User: How does this minibinder sit on its target, a J domain-containing protein from Desulfosarcina?

Target: MKTFDGENYYQILQVSPNAGADEIRHAFREAVAIYEENSVATYSLFSTEQREALLQAIESAFDTLSNEKKRVDYNQMLIDTGQVDAAIFSRQVQRKMAAGSAPPGTSRETSLSQWVHKKASEPEIRQRIEAILSRERLSGIDLKQLREAYGIERHEIYAITKISSATLKRIEADQYEDLPAEIYVKQFLKTYAELLHIDPRHVVDSYLKRMTRAPSDR

Starting binder: SFFFIPEEDTPENRERLRRELRKNMMLAYAIKRKLEEMGKGEGNEDERKLFRRLERLAQNLIYNEDRSFEERKRDLRELIEIIRELLELLAQ

Modelled complex:
Amino acid sequence: MKTFDGENYYQILQVSPNAGADEIRHAFREAVAIYEENSVATYSLFSTEQREALLQAIESAFDTLSNEKKRVDYNQMLIDTGQVDAAIFSRQVQRKMAAGSAPPGTSRETSLSQWVHKKASEPEIRQRIEAILSRERLSGIDLKQLREAYGIERHEIYAITKISSATLKRIEADQYEDLPAEIYVKQFLKTYAELLHIDPRHVVDSYLKRMTRAPSDR
Amino acid sequence: SFFFIPEEDTPENRERLRRELRKNMMLAYAIKRKLEEMGKGEGNEDERKLFRRLERLAQNLIYNEDRSFEERKRDLRELIEIIRELLELLAQ
Repeated sequence: MKTFDGENYYQILQVSPNAGADEIRHAFREAVAIYEENSVATYSLFSTEQREALLQAIESAFDTLSNEKKRVDYNQMLIDTGQVDAAIFSRQVQRKMAAGSAPPGTSRETSLSQWVHKKASEPEIRQRIEAILSRERLSGIDLKQLREAYGIERHEIYAITKISSATLKRIEADQYEDLPAEIYVKQFLKTYAELLHIDPRHVVDSYLKRMTRAPSDR
Repeated sequence: SFFFIPEEDTPENRERLRRELRKNMMLAYAIKRKLEEMGKGEGNEDERKLFRRLERLAQNLIYNEDRSFEERKRDLRELIEIIRELLELLAQ
């Protein structure tokens, strides 16, 4: 949630985080008109120096939000810093964030699969994923780290798999007592692993061994 | 005066209402920025309440895309009242 001290670029331009390019361009023009030197609404309120600083902030918002790559990175930063919940973004916007420029009509599952493949090819991310996968027994924390390394939110997994974000959160936190019956947990883990392009047998076997091996924590 | 509130729920009026909300929200925040520069809004509870009303309305309009045409008309009426109150505070 945004604090009263700061405004993100969507608040500066007074547009939805899901606004299209045309709406962003119109909002930019309206914002400039409010603060320009000849503005009837504000001509006496601000010095030239203050107007230049405000207009510079408006231009920065527009430069970022009108460029698809910069906008995707900006949205990810807002999510990563906790300023917004990923759920505020539409499925169309989330698809762009997950897959970059996808052809029209591409399914969400295909787009996410392309995203996972793309991220796994990046050297730094690949090394991180390989390091996690090299562990003999994968915990829920490890699964969380894998998902986060790919830059995938729980609600994106829900959109494809129908595994609720609450169930995914419990799995990732190793909260075994709050999970459904083992047969459903196996199916969830298999689907989760397949979506992240990791060996589902390794994930299922590792997780279930941990779940049954911690009797002292029960 | 300068405030337009479309009455009929038509596609054209939905677009007009969105534009009017955005323009007036930008104006309200411009006035608020000036008031903050003057030191208003910090120590007075009525001023803090006014700023909170504006912020809550802005968050609804930016993040709550499911508001109906009638709800958006009410939002614009409230925003106009907030602008009047901000201008009164500015004139003090």

Model: Its first helix lies across target Gln14, Glu23, Glu30, Tyr35 and Phe46. Its second helix and the following loop meet the target stretch from Asn8 to Asn18. All structures and outcomes here are computed predictions, with nothing measured in a laboratory.

User: What about mutating the binder with Arg18Tyr, Arg22Ser and Glu65Leu? Both arginines form salt bridges with target Glu23, Arg22 also pairs with Glu30, and Glu65 hydrogen-bonds to Ser16 and Asn18.

Model: This mutant comes out behind in the prediction. Tyr18 rests against target Glu23, while Ser22 and Leu65 only graze the surface. Losing the polar bonds probably explains it, though the three effects cannot be separated.

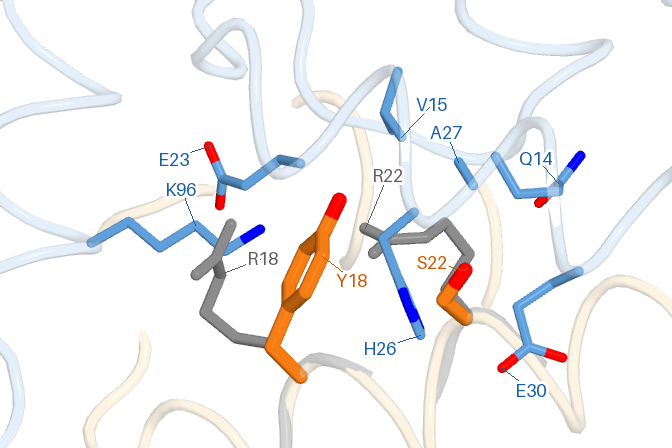
Arg22Ser and Arg18Tyr near target Glu23 and Glu30, with old side chains gray, new ones orange and target residues blue. These views use one predicted model apiece and draw its polar contacts as dashes; the discussion ignores those that don't recur across predictions.

User: Next are Arg22Lys, Tyr29Trp and Ala30Thr. Besides Arg22's salt bridges, Tyr29 brushes target Glu7, Gln14 and Tyr35, and Ala30 sits against Tyr35.

Model: Together they are predicted to be very harmful. No reliable binding arrangement emerges, so there are no contacts to explain why.

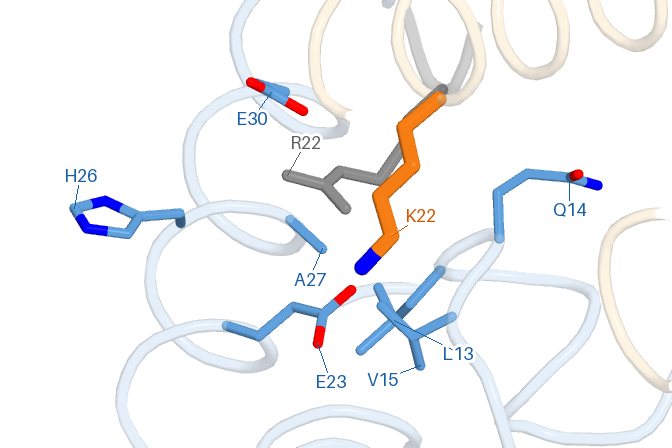
Arg22Lys overlaid on the earlier pose, near target Glu23 and Glu30.

User: And Arg22Lys alone, at the position bridging target Glu23 and Glu30?

Model: The modelled interface deteriorates. Lys22 touches target Glu30 and hydrogen-bonds to Gln14's backbone, but both salt bridges disappear, as do binder Glu65's hydrogen bonds. Charge alone seems insufficient: arginine's broad, forked tip may be needed to engage both acids.

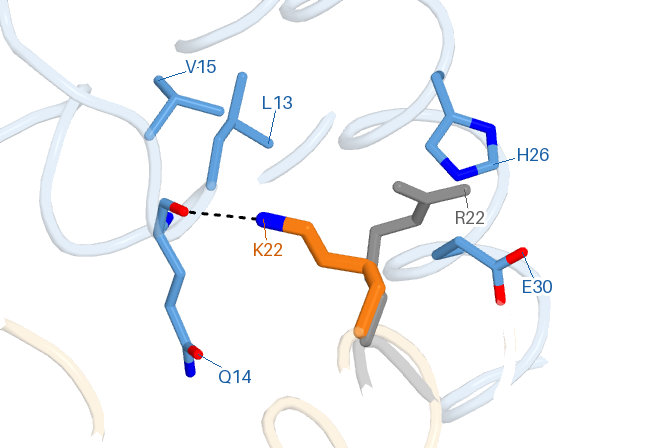
Arg22Lys beside target Gln14 and Glu30.

User: What about Arg52Tyr, Glu55Tyr and Ile62Phe? Arg52 has no lasting contact, Glu55 skims target Gln11, and Ile62 lies against Gln11 and Gln14.

Model: They are predicted to destabilize the complex. The binder shifts, with its new tyrosines reaching a distant part of the target sequence around Ile198, and Phe62 meeting Tyr10 and Pro17. Binder Lys32 ends up near target Arg201, and this repulsion, along with weakened original contacts, may outweigh the gains.

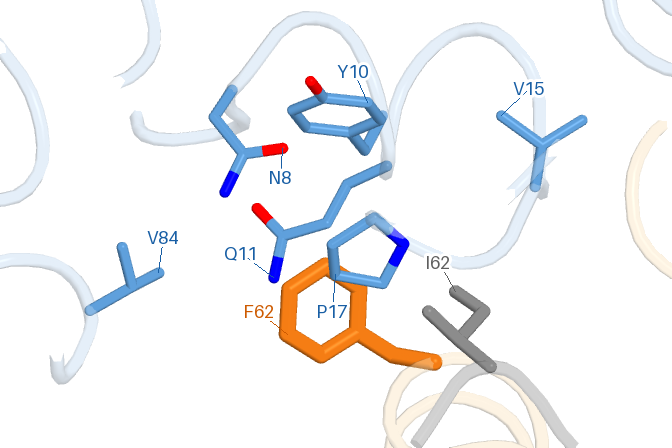
Ile62Phe near target Tyr10 and Pro17.

User: How does Leu27Tyr fare? The leucine hardly reaches target Ile34 and Ala41.

Model: It is predicted to be helpful, and this mutant becomes the current lead. Tyr27 settles against target Ala41, so the longer aromatic side chain probably closes a gap.

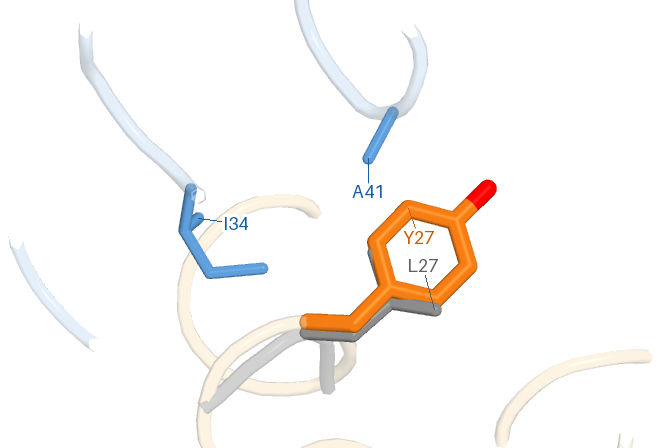
Leu27Tyr beside target Ile34 and Ala41.

User: On that lead, what does Met26Gln do? The methionine nestles among target Leu13, Gln14, Ala27, Glu30 and Ala31.

Model: It is predicted to be harmless, without a clear gain, and is not kept. Gln26 hydrogen-bonds to the backbone of target Ile12 and touches Gln14, Ala31 and Ile34. The new bond may offset lost nonpolar packing.

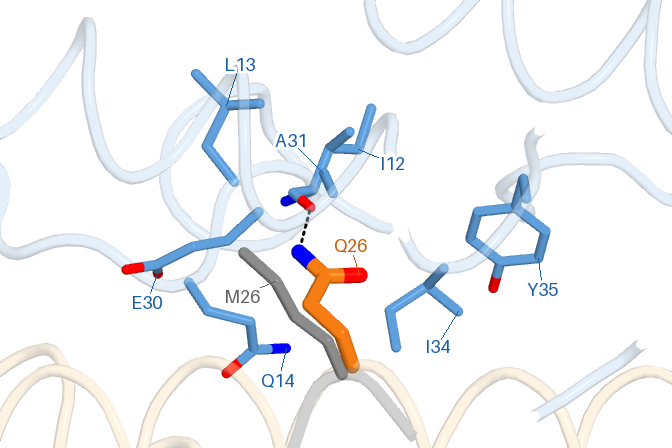
Met26Gln among target Ile12, Gln14, Ala31 and Ile34.

User: What of Met26Asp, Glu37Asn and Glu65Tyr? Met26 fills that same niche, Glu37 hydrogen-bonds to target Gln50, and Glu65 to Ser16 and Asn18.

Model: The mutant falls far behind in the prediction, with no dependable pose. Burying an aspartate near target Glu30 could be costly, but no contacts are available to support that guess.

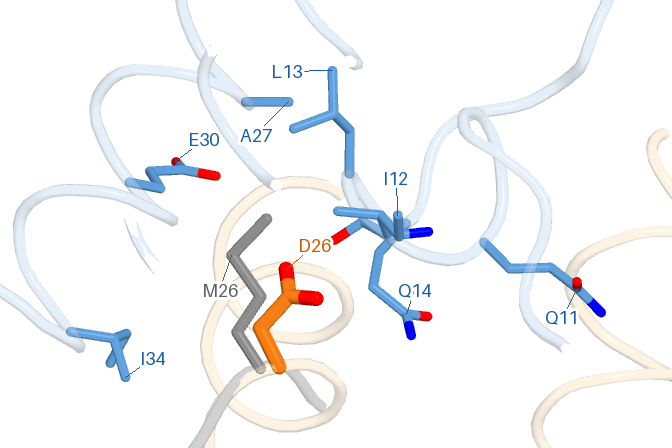
Met26Asp overlaid on the earlier pose, near target Leu13 and Glu30.

User: Suppose Met26Gln comes with Ala58Arg and Ile62Val. Met26 is in its niche, Ala58 just grazes target Gln14, and Ile62 contacts Gln11 and Gln14.

Model: The modelled interface improves, and all three join Tyr27 in the current lead. Gln26 again bonds to target Ile12's backbone, and Val62 rests on Gln14 and Val15. Arg58 forms a salt bridge with target Glu7 and a hydrogen bond to Gln11's backbone. Those new links are a plausible source of the gain, although the arginine is not tested alone.

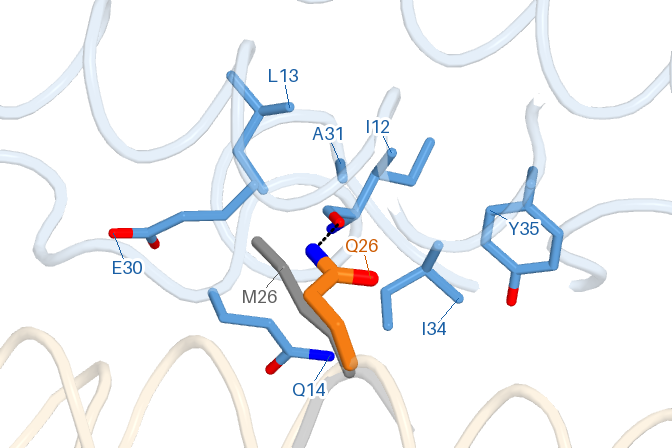
Met26Gln near target Ile12, Gln14 and Ala31.

User: And Lys34Phe? The lysine lies along target Leu45 and Phe46 and hydrogen-bonds to Leu45's backbone.

Model: The prediction is essentially unchanged, so the lead stands. Phe34 touches the same two residues, and its ring perhaps compensates for the missing hydrogen bond.

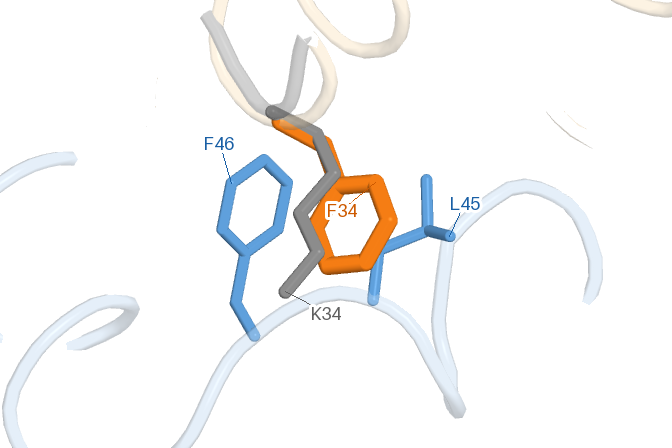
Lys34Phe beside target Leu45 and Phe46.

User: Next, Arg18Tyr, Ala30Glu and Lys34Val. The old residues pair with target Glu23, sit against Tyr35, and hold Leu45 and Phe46, respectively.

Model: These are predicted to destabilize the complex greatly. Tyr18 has no stable contact, Val34 keeps only target Phe46, and binder Glu30 lies against Phe46 and Leu54. Binder Gln26 also loses its backbone bond. A charge among nonpolar residues may be unwelcome, but the lost contacts could matter as much.

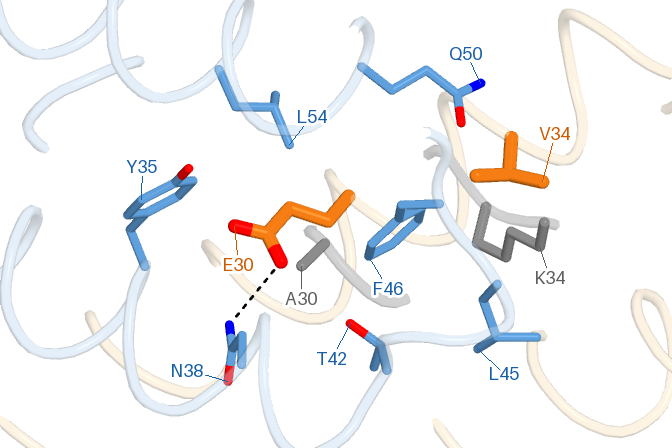
Ala30Glu and Lys34Val near target Tyr35, Phe46 and Leu54.

User: How about Tyr29Glu, Ala30Arg and Glu37Ala? Tyr29 skims target Gln14 and Tyr35, Ala30 rests on Tyr35, and Glu37 touches Met1 and bonds to Gln50.

Model: The set is predicted to be very harmful, and no trustworthy pose is found. Every mutant enlarging Ala30 so far fares badly, suggesting limited room, though each carries other mutations.

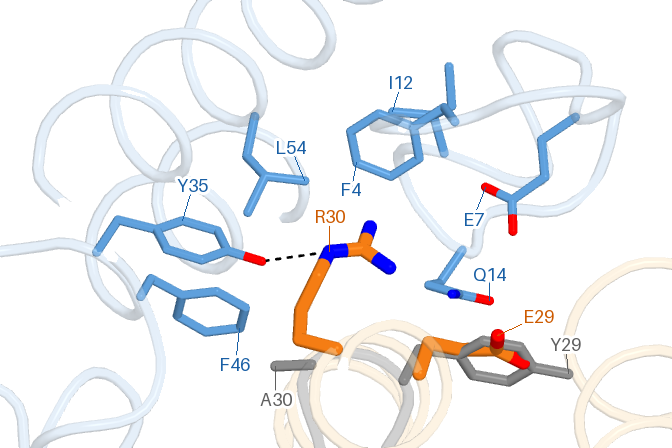
Ala30Arg and Tyr29Glu near target Glu7, Tyr35 and Phe46.

User: What happens with Arg22Asp, Lys23Arg and Glu65Tyr? Arg22 bridges the two target glutamates, Lys23 leans on Glu30, and Glu65 bonds to Ser16 and Asn18.

Model: The modelled interface deteriorates sharply. Asp22 hydrogen-bonds to target His26 instead, Arg23 makes only glancing contact, and Tyr65 finds no steady partner. Binder Arg58 loses its salt bridge too. Placing an acid near two target acids probably contributes.

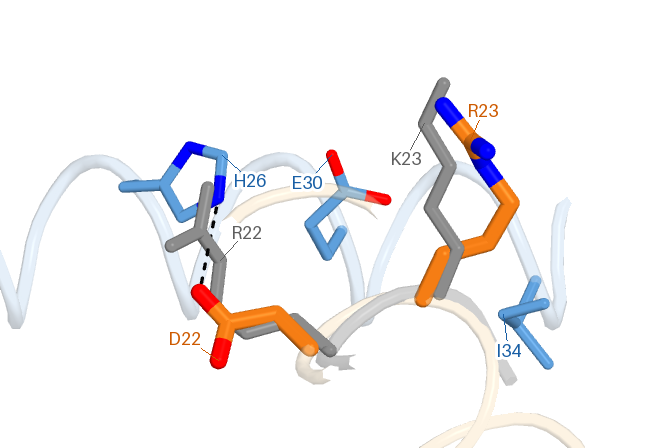
Arg22Asp and Lys23Arg near target His26, Glu30 and Ile34.

User: And Glu37Lys alone, replacing the contact with target Met1 and the hydrogen bond to Gln50?

Model: It comes out about level in the prediction and is not adopted. Lys37 still touches target Gln50, without the bond. Tolerating a reversed charge suggests this position contributes little.

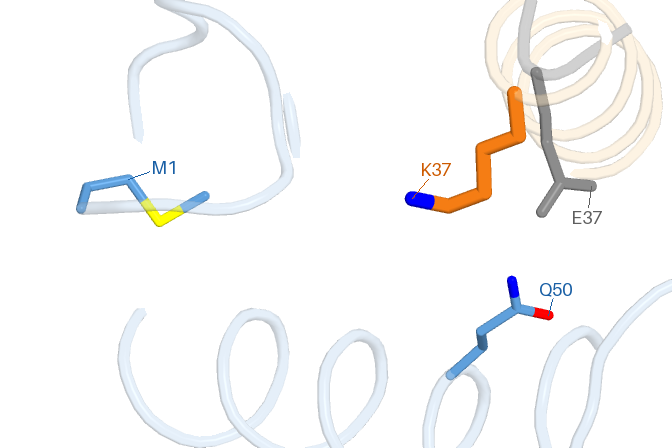
Glu37Lys near target Met1 and Gln50.

User: What about Arg22Asn, Met25Asn and Tyr27Leu? Arg22 holds its salt bridges, Met25 lies on target Gln14, and Tyr27 on Ala41.

Model: This mutant comes out far behind in the prediction. Asn22 hydrogen-bonds to the backbone of target Leu13 and Gln14, Asn25 bonds to Gln14, and Leu27 scarcely reaches Ala41. The added bonds apparently cannot replace the salt bridges and the tyrosine's packing.

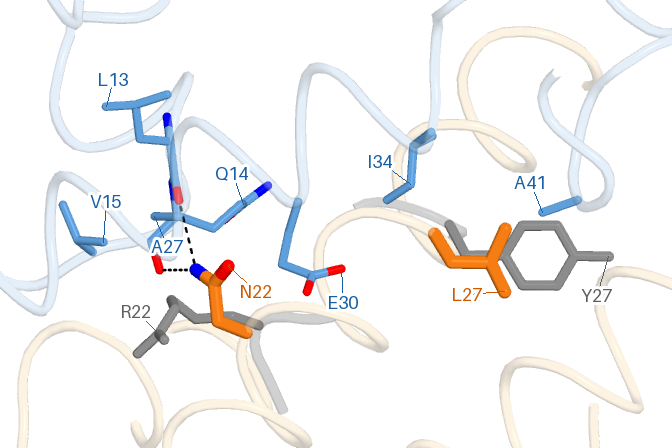
Arg22Asn and Tyr27Leu near target Gln14, Glu30 and Ala41.

User: What does Val62Ile do? The valine sits against target Gln14 and Val15.

Model: The predicted effect is neutral, and valine stays. Ile62 adds contact with target Gln11, while binder Arg58 and Glu65 each lose a hydrogen bond, perhaps an even trade. Valine therefore seems unlikely to explain the earlier gain.

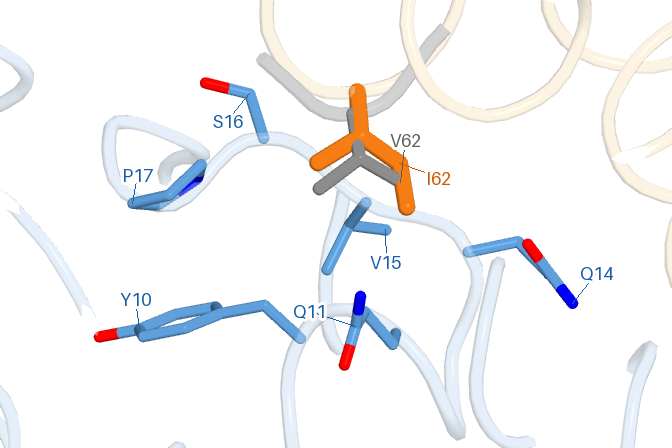
Val62Ile beside target Gln11, Gln14 and Val15.

User: Which design is best overall, and what does this target want?

Model: The best carries Met26Gln, Leu27Tyr, Ala58Arg and Ile62Val. It comes out far ahead of the start in the prediction, with a confidently modelled interface.

Final binder: SFFFIPEEDTPENRERLRRELRKNMQYAYAIKRKLEEMGKGEGNEDERKLFRRLERLRQNLVYNEDRSFEERKRDLRELIEIIRELLELLAQ

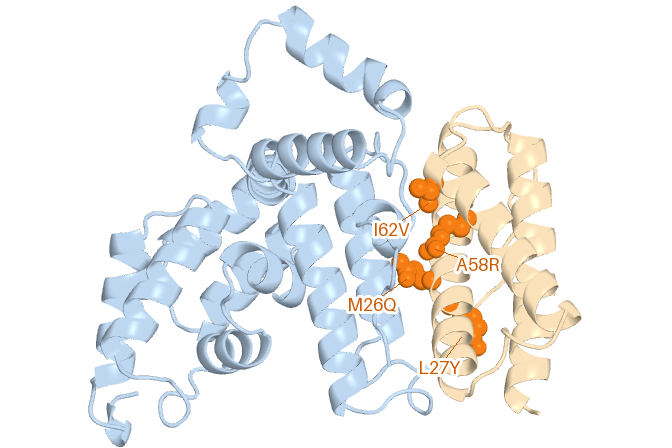
The final complex, with the target pale blue, the binder pale orange and the mutated side chains as orange spheres.

The predictions favor arginines facing the target's acids. The clearest case is binder Arg22, between target Glu23 and Glu30, where even lysine falls short. Binder Arg18 also pairs with Glu23, and Arg33 and Arg58 with Glu7, though none of these is tested alone.

For packing, they favor tyrosine at binder position 27, reaching target Ala41, and probably a small residue at 30, against Tyr35. Binder position 26 accepts methionine or glutamine, 34 lysine or phenylalanine, 37 glutamate or lysine, and 62 valine or isoleucine. Binder Glu65 seems worth keeping for its bonds to target Ser16 and Asn18.

The main thing to avoid is replacing Arg22. On the weaker evidence of combined mutations, the predictions also discourage aspartate at binder position 26, larger residues at 30, and loading the second helix with aromatic side chains.